Sequence changes in a nanobody against a Burkholderiaceae type VI secretion protein

The target is a type VI secretion protein from Burkholderiaceae.

Target sequence: MEVALMRTFVAGVALFVLSQAVAAAHSASMVEQQALLKRWALSRCLGKVYADAAVKRDAEATASIYLEAGIVPADAYSAVDQLATDYANRHYTGSIDSSFGTKKCIDLFDGKPLDHLTKRLVNPPRLRR

Starting nanobody, numbered sequentially along the chain: QVQLVESGGGLVQAGGSLRLSCAASGSTSDTLTTGWYRQAPGKQRELVATILLSGFTIYADSVKGRFTISRDNAKNTVYLQMNSLKPEDTAVYYCRHTTFVGGSLKYYWGQGTQVTVSS

Computed backbone of the complex, before any changes:
């Protein structure tokens, strides 16, 4: 009785600890997936705001790296690209002769709209993955 | 539209080699990446290797040093050379193209090819 109870208690604690480790790894994975998606958005934006073909190719290659590292469904990227396009098409003015393309893409990356969108996209309803 | 046909699967003993081919037809000019995925019975589909348009390659840790992805643009074909095969590599292997056109990202999958590694 006591030996069987101790074995059962130890086995139960080991299963609980393993369950906690899996949950923590899952949450860290979702944070990583959001970061990948935000970097993808930034890279897409940079590819839109510059005219130089070599710079555009570099930004697009960078975006592809973040795409392939991610596990989100393909339809998630359309919403993110639309938001990146909206920022890239903004009209910024200032005292210097610049379109401020880099600033637009930094504002996208640091902005709440992208943060909220990407957080929702990496954590969808369970039955609709 | 892109159509993909995998070939080169089969039965091989552990330590052996196979080369998978993914032949693409249709409108391939919008392809950003081509990758190999595998699914073993009762497991989720997982990335094996991918090659970007730039030629940059990504491998799963479990296959690094054993598998090599390559592309022949003249034949619109991507290859997966699989060396030092293990029973754990037994799965259906799928080719995937990723395209991005008109603000829409799409995945195109092949039918899959069976790889069986016997001990």
């Amino acid at each position: 009785m006591e030996v069987a109870l101790m074995r059962t208690f130890v086995a139960g604690v080991a299963l609980f600890v393993l369950s906690q480790a899996v949950a923590a790894a899952h949450s860290a994975s979702m944070v990583e997936q959001q970061a990948l998606l935000k970097r993808w958005a930034l890279s897409r934006c940079l590819g839109k705001v510059y005219a130089d073909a070599a710079v555009k190719r570099d930004a697009e290659a960078t975006a592809s790296i973040y795409l392939e590292a991610g596990i989100v469904p393909a339809d998630a990227y359309s919403a993110v690209d639309q938001l990146a396009t909206d920022y890239a098409n903004r009209h910024y003015t200032g005292s210097i002769d610049s379109s401020f393309g880099t600033k637009k893409c930094i504002d996208l990356f640091d902005g709440k709209p992208l943060d909220h969108l990407t957080k929702r996209l990496v954590n969808p309803p369970r039955l609709r993955r | 539209q892109v159509q993909l046909v995998e070939s080169g699967g089969g039965l091989v003993q552990a330590g052996g080699s196979l080369r998978l081919s993914c032949a693409a037809s249709g409108s391939t000019s919008d392809t950003l990446t081509t990758g190999w995925y595998r699914q073993a019975p009762g497991k989720q589909r997982e990335l094996v290797a991918t090659i970007l348009l730039s030629g940059f390659t990504i491998y799963a840790d479990s296959v690094k040093g054993r598998f090599t992805i390559s592309r022949d643009n003249a034949k619109n074909t991507v290859y997966l050379q699989m060396n030092s095969l293990k029973p754990e590599d037994t799965a259906v292997y799928y080719c995937r193209h990723t395209t991005f056109v008109g603000g829409s990202l799409k995945y195109y999958w092949g039918q899959g090819t069976q790889v069986t590694v016997s001990s």

All structures and binding effects described here are computed, and none has been measured.

Step 1. The first change is S104T, at a binder CDR3 serine that only grazes target S78. The variant's predicted affinity is about the same as that of the starting design, which remains the incumbent. T104 also grazes S78, and binder F100 gains contact with target R44. The added methyl group probably matters little at so marginal a contact.

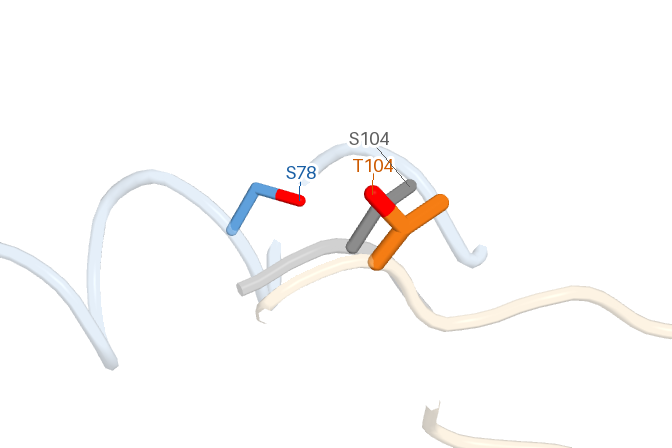
S104T beside target S78, with the old side chain in gray, the new one in orange and target residues in blue. Only one of the repeated predictions is pictured each time, with dashes for its possible hydrogen bonds; the text counts only contacts that most of the models share.

Step 2. I58V+S104N alters two peripheral binder residues: I58 in CDR2 lightly touches target I65 and E68, and S104 grazes target S78. Introduced into the incumbent, the pair loosens predicted binding and is dropped. The variant has no reliable modelled placement on the target. The original light contacts do not explain the loss, and neither change can be singled out.

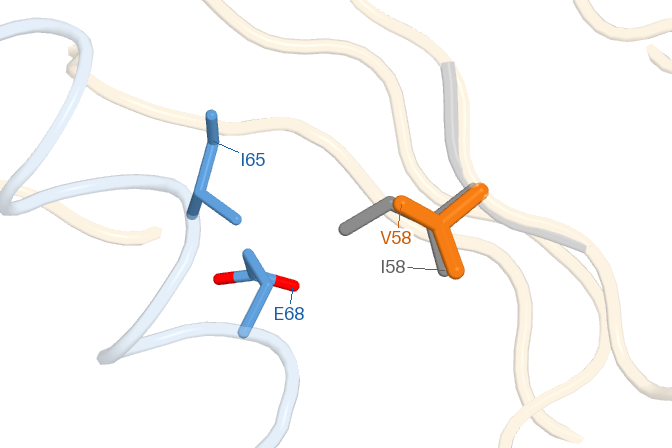
I58V near target I65 and E68, with the variant laid onto the earlier design's pose.

Step 3. L52I+F100L changes binder L52, which rests against target S64, and binder F100, which lies against target W40 and D81. The pair leaves the nanobody a weaker predicted binder and is discarded. No dependable binding geometry emerges. Both positions stay hydrophobic, so altered side-chain shape may be responsible, at either site or both.

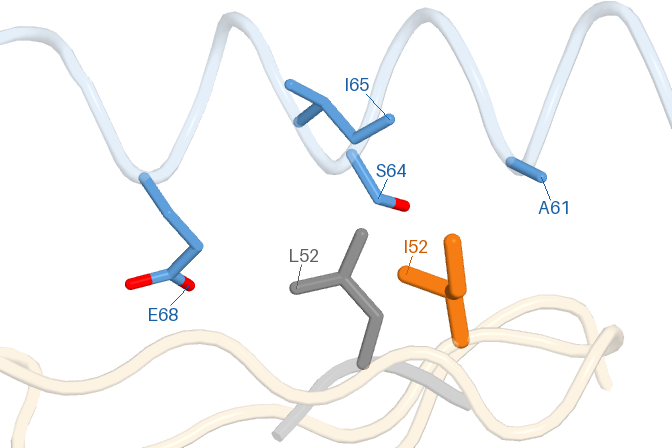
L52I with target A61, S64, I65 and E68.

Step 4. T98H+S104H places histidines at binder T98, which contacts target L67, and at S104, beside target S78. With these changes, the binder is expected to hold the target less tightly, and the incumbent stays. The modelled pose is uncertain. A ring in place of the compact threonine could crowd L67, although H104 may also contribute.

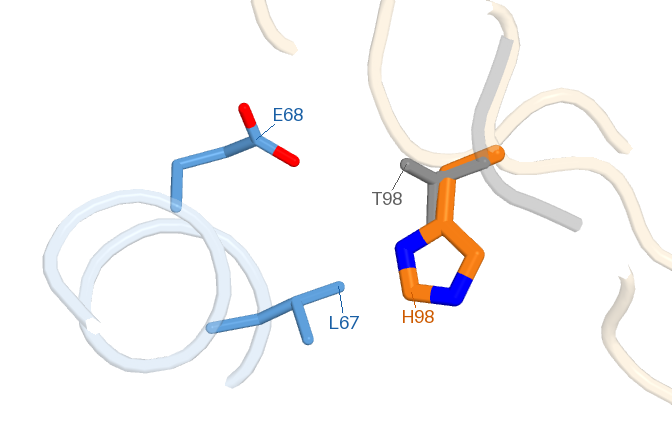
T98H near target L67 and E68, with the variant laid onto the earlier design's pose.

Step 5. R96H replaces the binder CDR3 arginine that forms a salt bridge with target E68. The binder is now predicted to engage the target less readily, and R96 is retained. The variant finds no convincing pose. Histidine is shorter and mostly uncharged at neutral pH, so it probably cannot sustain the ion pair.

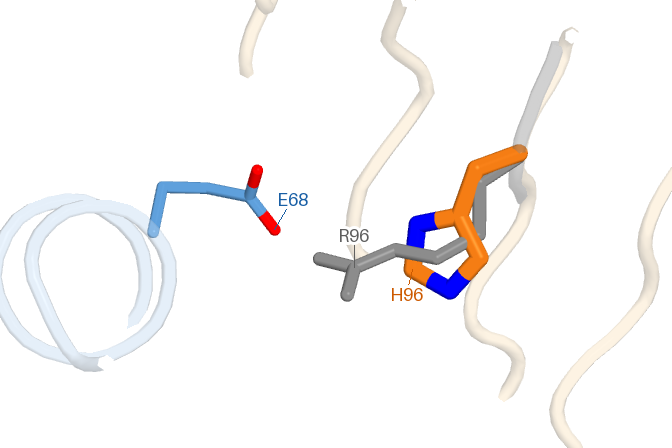
R96H near target E68, with the variant laid onto the earlier design's pose.

Step 6. T33S+S54P+V101H+Y107F spans all the CDRs. Binder T33 touches and hydrogen-bonds to target E68, while S54 and V101 make no lasting contact. Binder Y107 hydrogen-bonds to the backbone of target V72 and rests on A74. The variant's predicted affinity is higher than the incumbent's, and all four changes carry forward. S33 keeps the E68 bond, and P54 and H101 remain off the interface. F107 gives up the backbone bond but nestles against target L67, P73, A74 and Y77. Binder Y37 gains a hydrogen bond to the E68 backbone, and F100 reaches target R44. Losing the tyrosine hydroxyl may let the ring settle into this largely nonpolar patch, but that change is not isolated.

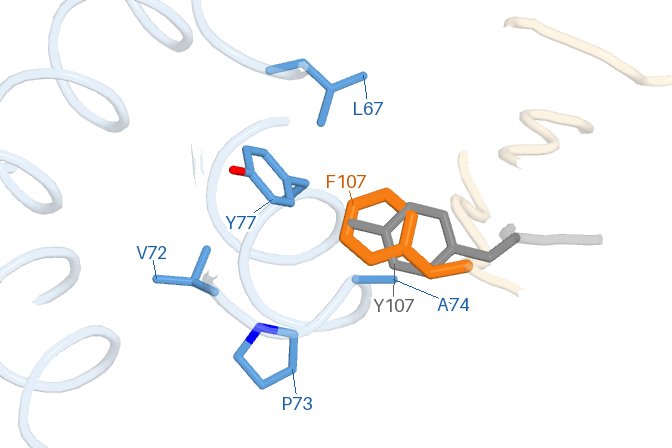
Y107F with target L67, V72, P73, A74 and Y77.

Step 7. S33T restores threonine where the binder's serine hydrogen-bonds to target E68. In the incumbent, this change roughly preserves predicted binding, and S33 stays. T33 makes the same bond, while binder L52 picks up target A61 and binder L105 picks up target W40. Either small hydroxyl side chain appears to serve, which suggests that the preceding gain came from the other changes.

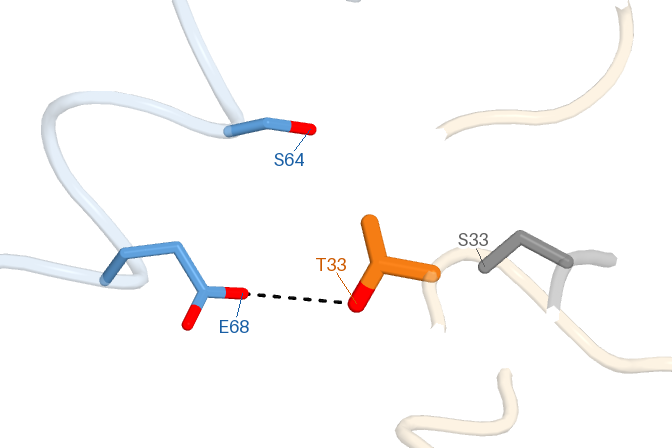
S33T with target S64 and E68.

Step 8. L53S alters a binder CDR2 leucine with no persistent target contact. It leaves the nanobody a stronger predicted binder, and the variant becomes the incumbent. S53 also stays clear of the target, so the contacts do not explain the gain. An indirect effect on the loop's conformation is possible.

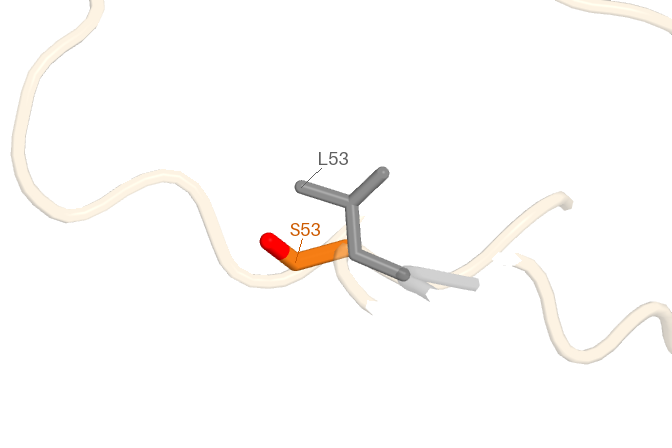
L53S, with no target residue close enough to be drawn.

Step 9. S104T+L105V changes neighbors in the binder's CDR3. S104 grazes target S78, while L105 lies against target L67 and A74 and hydrogen-bonds to S78 through its backbone. With this pair, the binder is predicted to grip the target more tightly, and both changes are kept. T104 remains marginal. V105 retains the leucine's contacts and adds target W40 and Y77, and binder F56 now meets target I65. The compact, branched valine may fit this hydrophobic surface better. S104T alone was neutral in step 1, which points toward L105V, although the background has since changed.

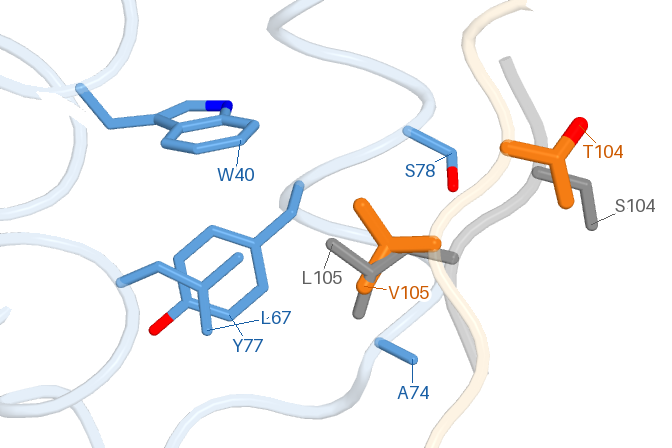
L105V and S104T with target W40, L67, A74, Y77 and S78.

Step 10. V105T puts a hydroxyl in place of a methyl on the binder valine, which contacts target W40, L67, A74 and Y77 and bonds through its backbone to S78. The binder now engages the target far less readily in the prediction, and V105 stays. No trustworthy pose is obtained. Because threonine and valine are nearly the same shape, the likely cost is burying a polar group against a hydrophobic surface.

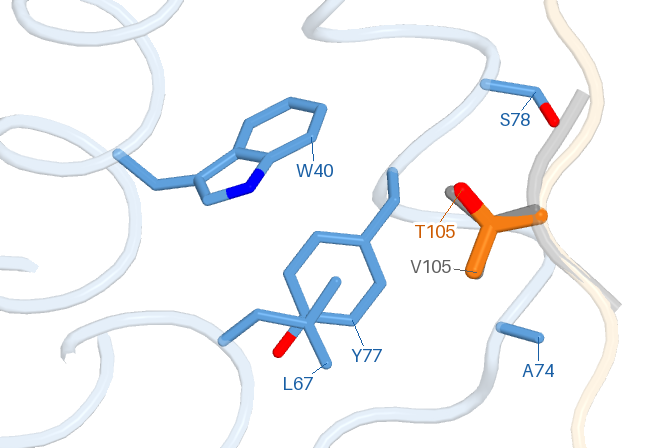
V105T with target W40, L67, A74, Y77 and S78.

Step 11. T28I+F100G changes binder T28, a CDR1 residue without stable target contact, and binder F100, whose ring lies against target W40 and R44. Predicted affinity is lower than the incumbent's, and the pair is not adopted. I28 stays off the target, G100 only brushes R44, and the backbone of binder H101 gains a hydrogen bond to R44. Farther away, binder Q44 loses its contacts with target S29 and I71, and binder T50 loses its bond to target E68. These distant losses suggest a shift of the whole binder, which this step cannot assign to either change.

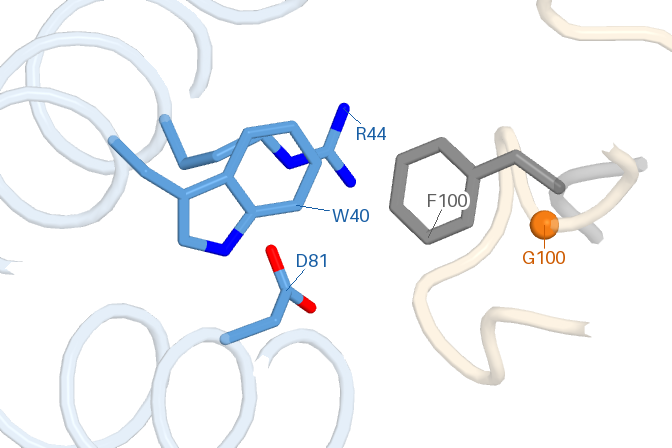
F100G, from the T28I+F100G variant, with target W40, R44 and D81.

Step 12. F100G alone removes the same binder ring from target W40 and R44. Introduced into the incumbent, it tightens predicted binding and carries forward. G100 makes no lasting contact. Binder L47 now meets target A69, R96 hydrogen-bonds to the backbone of target G70, and the G103 backbone bonds to target D81. In exchange, binder L52, F56 and V105 lose contact with target S64, I65 and W40, respectively. Glycine may free CDR3 to settle into a better position. The comparison implicates T28I in the loss at step 11, although that residue touches no part of the target.

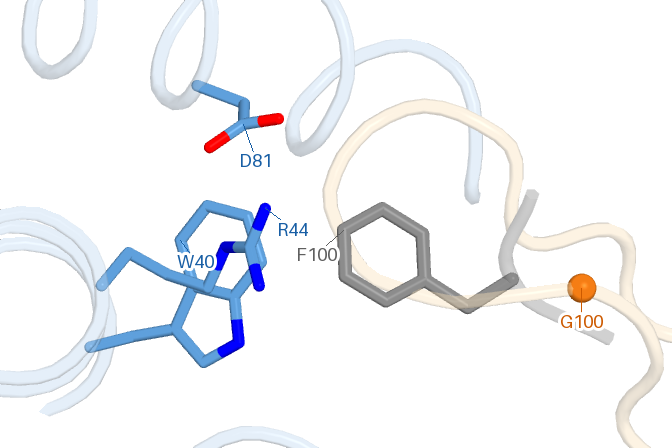
F100G with target W40, R44 and D81.

Step 13. L52D+F56I+G103E+V105I alters CDR2 and CDR3. Binder L52 rests against target E68, and F56 has no regular contact. The binder's G103 backbone bonds to target D81, and V105 contacts target L67 and Y77. The set leaves the nanobody a much weaker predicted binder and is discarded. D52 and I56 sit off the target, E103 merely skims S78 and D81, and I105 keeps only L67. Binder L47, T50 and I58 all lose interactions with E68, though R96 gains a bond to the L67 backbone. Repulsion between the new carboxylates and target E68 and D81 is plausible, but no change is isolated.

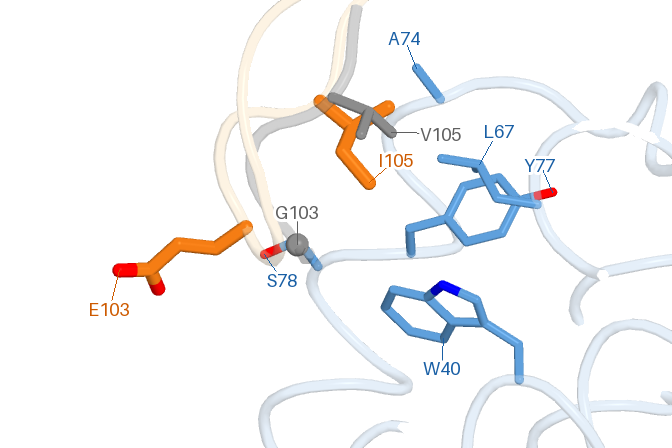
G103E and V105I with target W40, L67, A74, Y77 and S78, with the old binder laid onto the new pose.

Step 14. I58L+V105A changes binder I58, now set against target I65 and E68, and binder V105, which contacts target L67 and Y77. With these changes, the binder is expected to hold the target less tightly, so the incumbent stands. L58 keeps the isoleucine's partners, whereas A105 only brushes L67 and A74. Alanine is probably too small to fill the site, although an effect of I58L is not excluded.

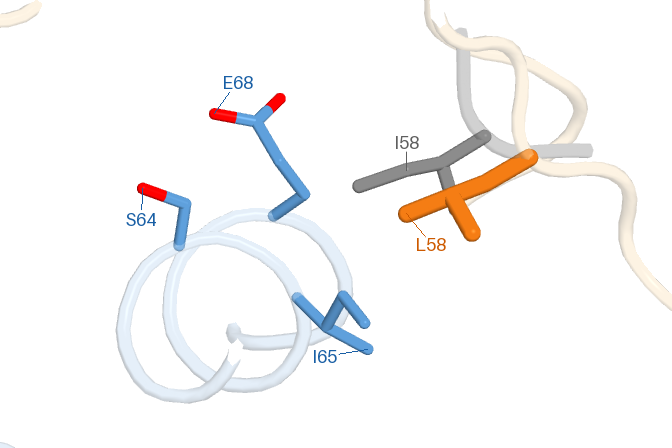
I58L with target S64, I65 and E68.

Step 15. S33Y+I58T+R96L+G102L mostly affects binder residues around target E68. S33 hydrogen-bonds to it, I58 touches it and I65, and R96 forms the salt bridge and bonds to the target G70 backbone. Binder G102 skims target W40, R44, Y77 and D81. The binder is now predicted to engage the target far less readily, and none of the changes is kept. Its placement becomes unreliable. Leucine cannot form the salt bridge, but added bulk at 33 and 102 or polarity at 58 could also contribute.

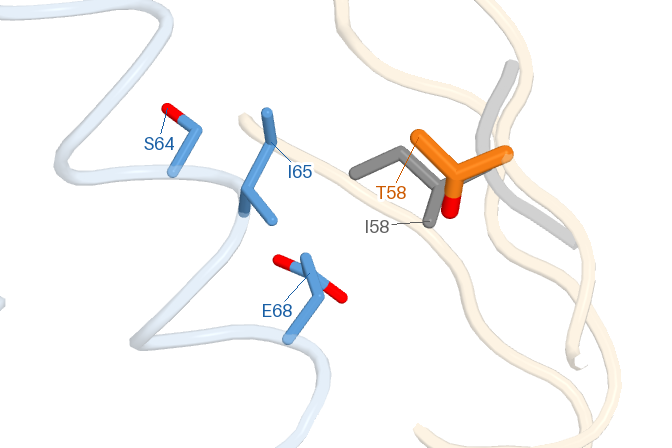
I58T near target S64, I65 and E68, with the variant laid onto the earlier design's pose.

Step 16. R96N alone replaces the binder arginine that pairs with target E68 and bonds to the G70 backbone. Predicted affinity is far lower than the incumbent's, and R96 stays. The model yields no credible pose. Asparagine can donate hydrogen bonds but lacks arginine's charge and reach. Together with R96H and the R96L combination, this suggests that polarity alone is insufficient here.

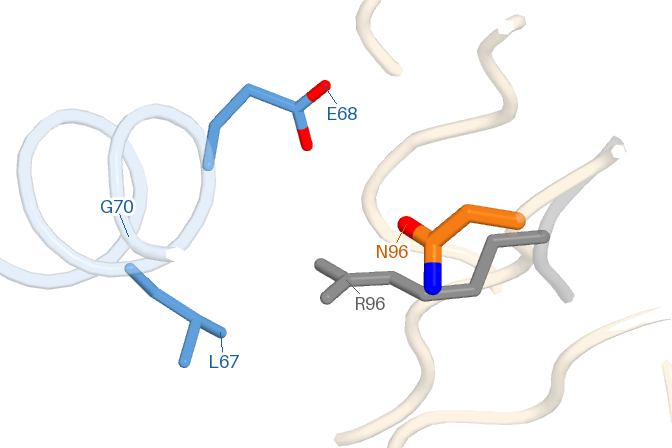
R96N with target L67, E68 and G70.

The best design is the incumbent from step 12, carrying T33S+L53S+S54P+F100G+V101H+S104T+L105V+Y107F. It is predicted to bind far better than the starting nanobody, and its interface is modelled with confidence.

Final sequence: QVQLVESGGGLVQAGGSLRLSCAASGSTSDTLSTGWYRQAPGKQRELVATILSPGFTIYADSVKGRFTISRDNAKNTVYLQMNSLKPEDTAVYYCRHTTGHGGTVKFYWGQGTQVTVSS

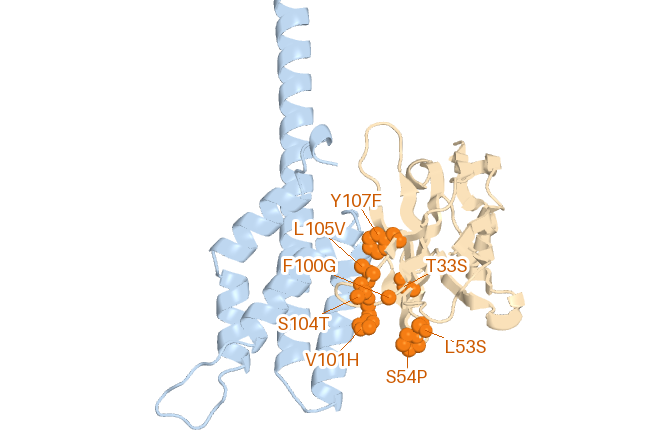
The final complex, with the target in pale blue, the binder in pale orange and side chains that differ from the start as orange spheres.

The predictions favor a binder organized around target E68. Arginine at binder position 96 supplies the salt bridge, and hydroxyls at 33 (serine or threonine), Y37 and T50 add hydrogen bonds. Binder L47, L52 and I58 surround the glutamate with nonpolar contacts, while framework Q44 and R45 lie against target I71, with Q44 also bonding to target S29. The neighboring patch of target L67, P73, A74 and Y77 favors hydrophobic side chains: valine at binder 105 and, on less direct evidence, phenylalanine at 107. Glycine at binder 100 and serine at 53 are favored without direct contact, and the G103 backbone bonds to target D81.

The predictions argue most clearly against replacing R96 or making position 105 polar. Evidence from combined changes also cautions against alanine at 105, isoleucine at 28, and acidic side chains near target E68 or D81.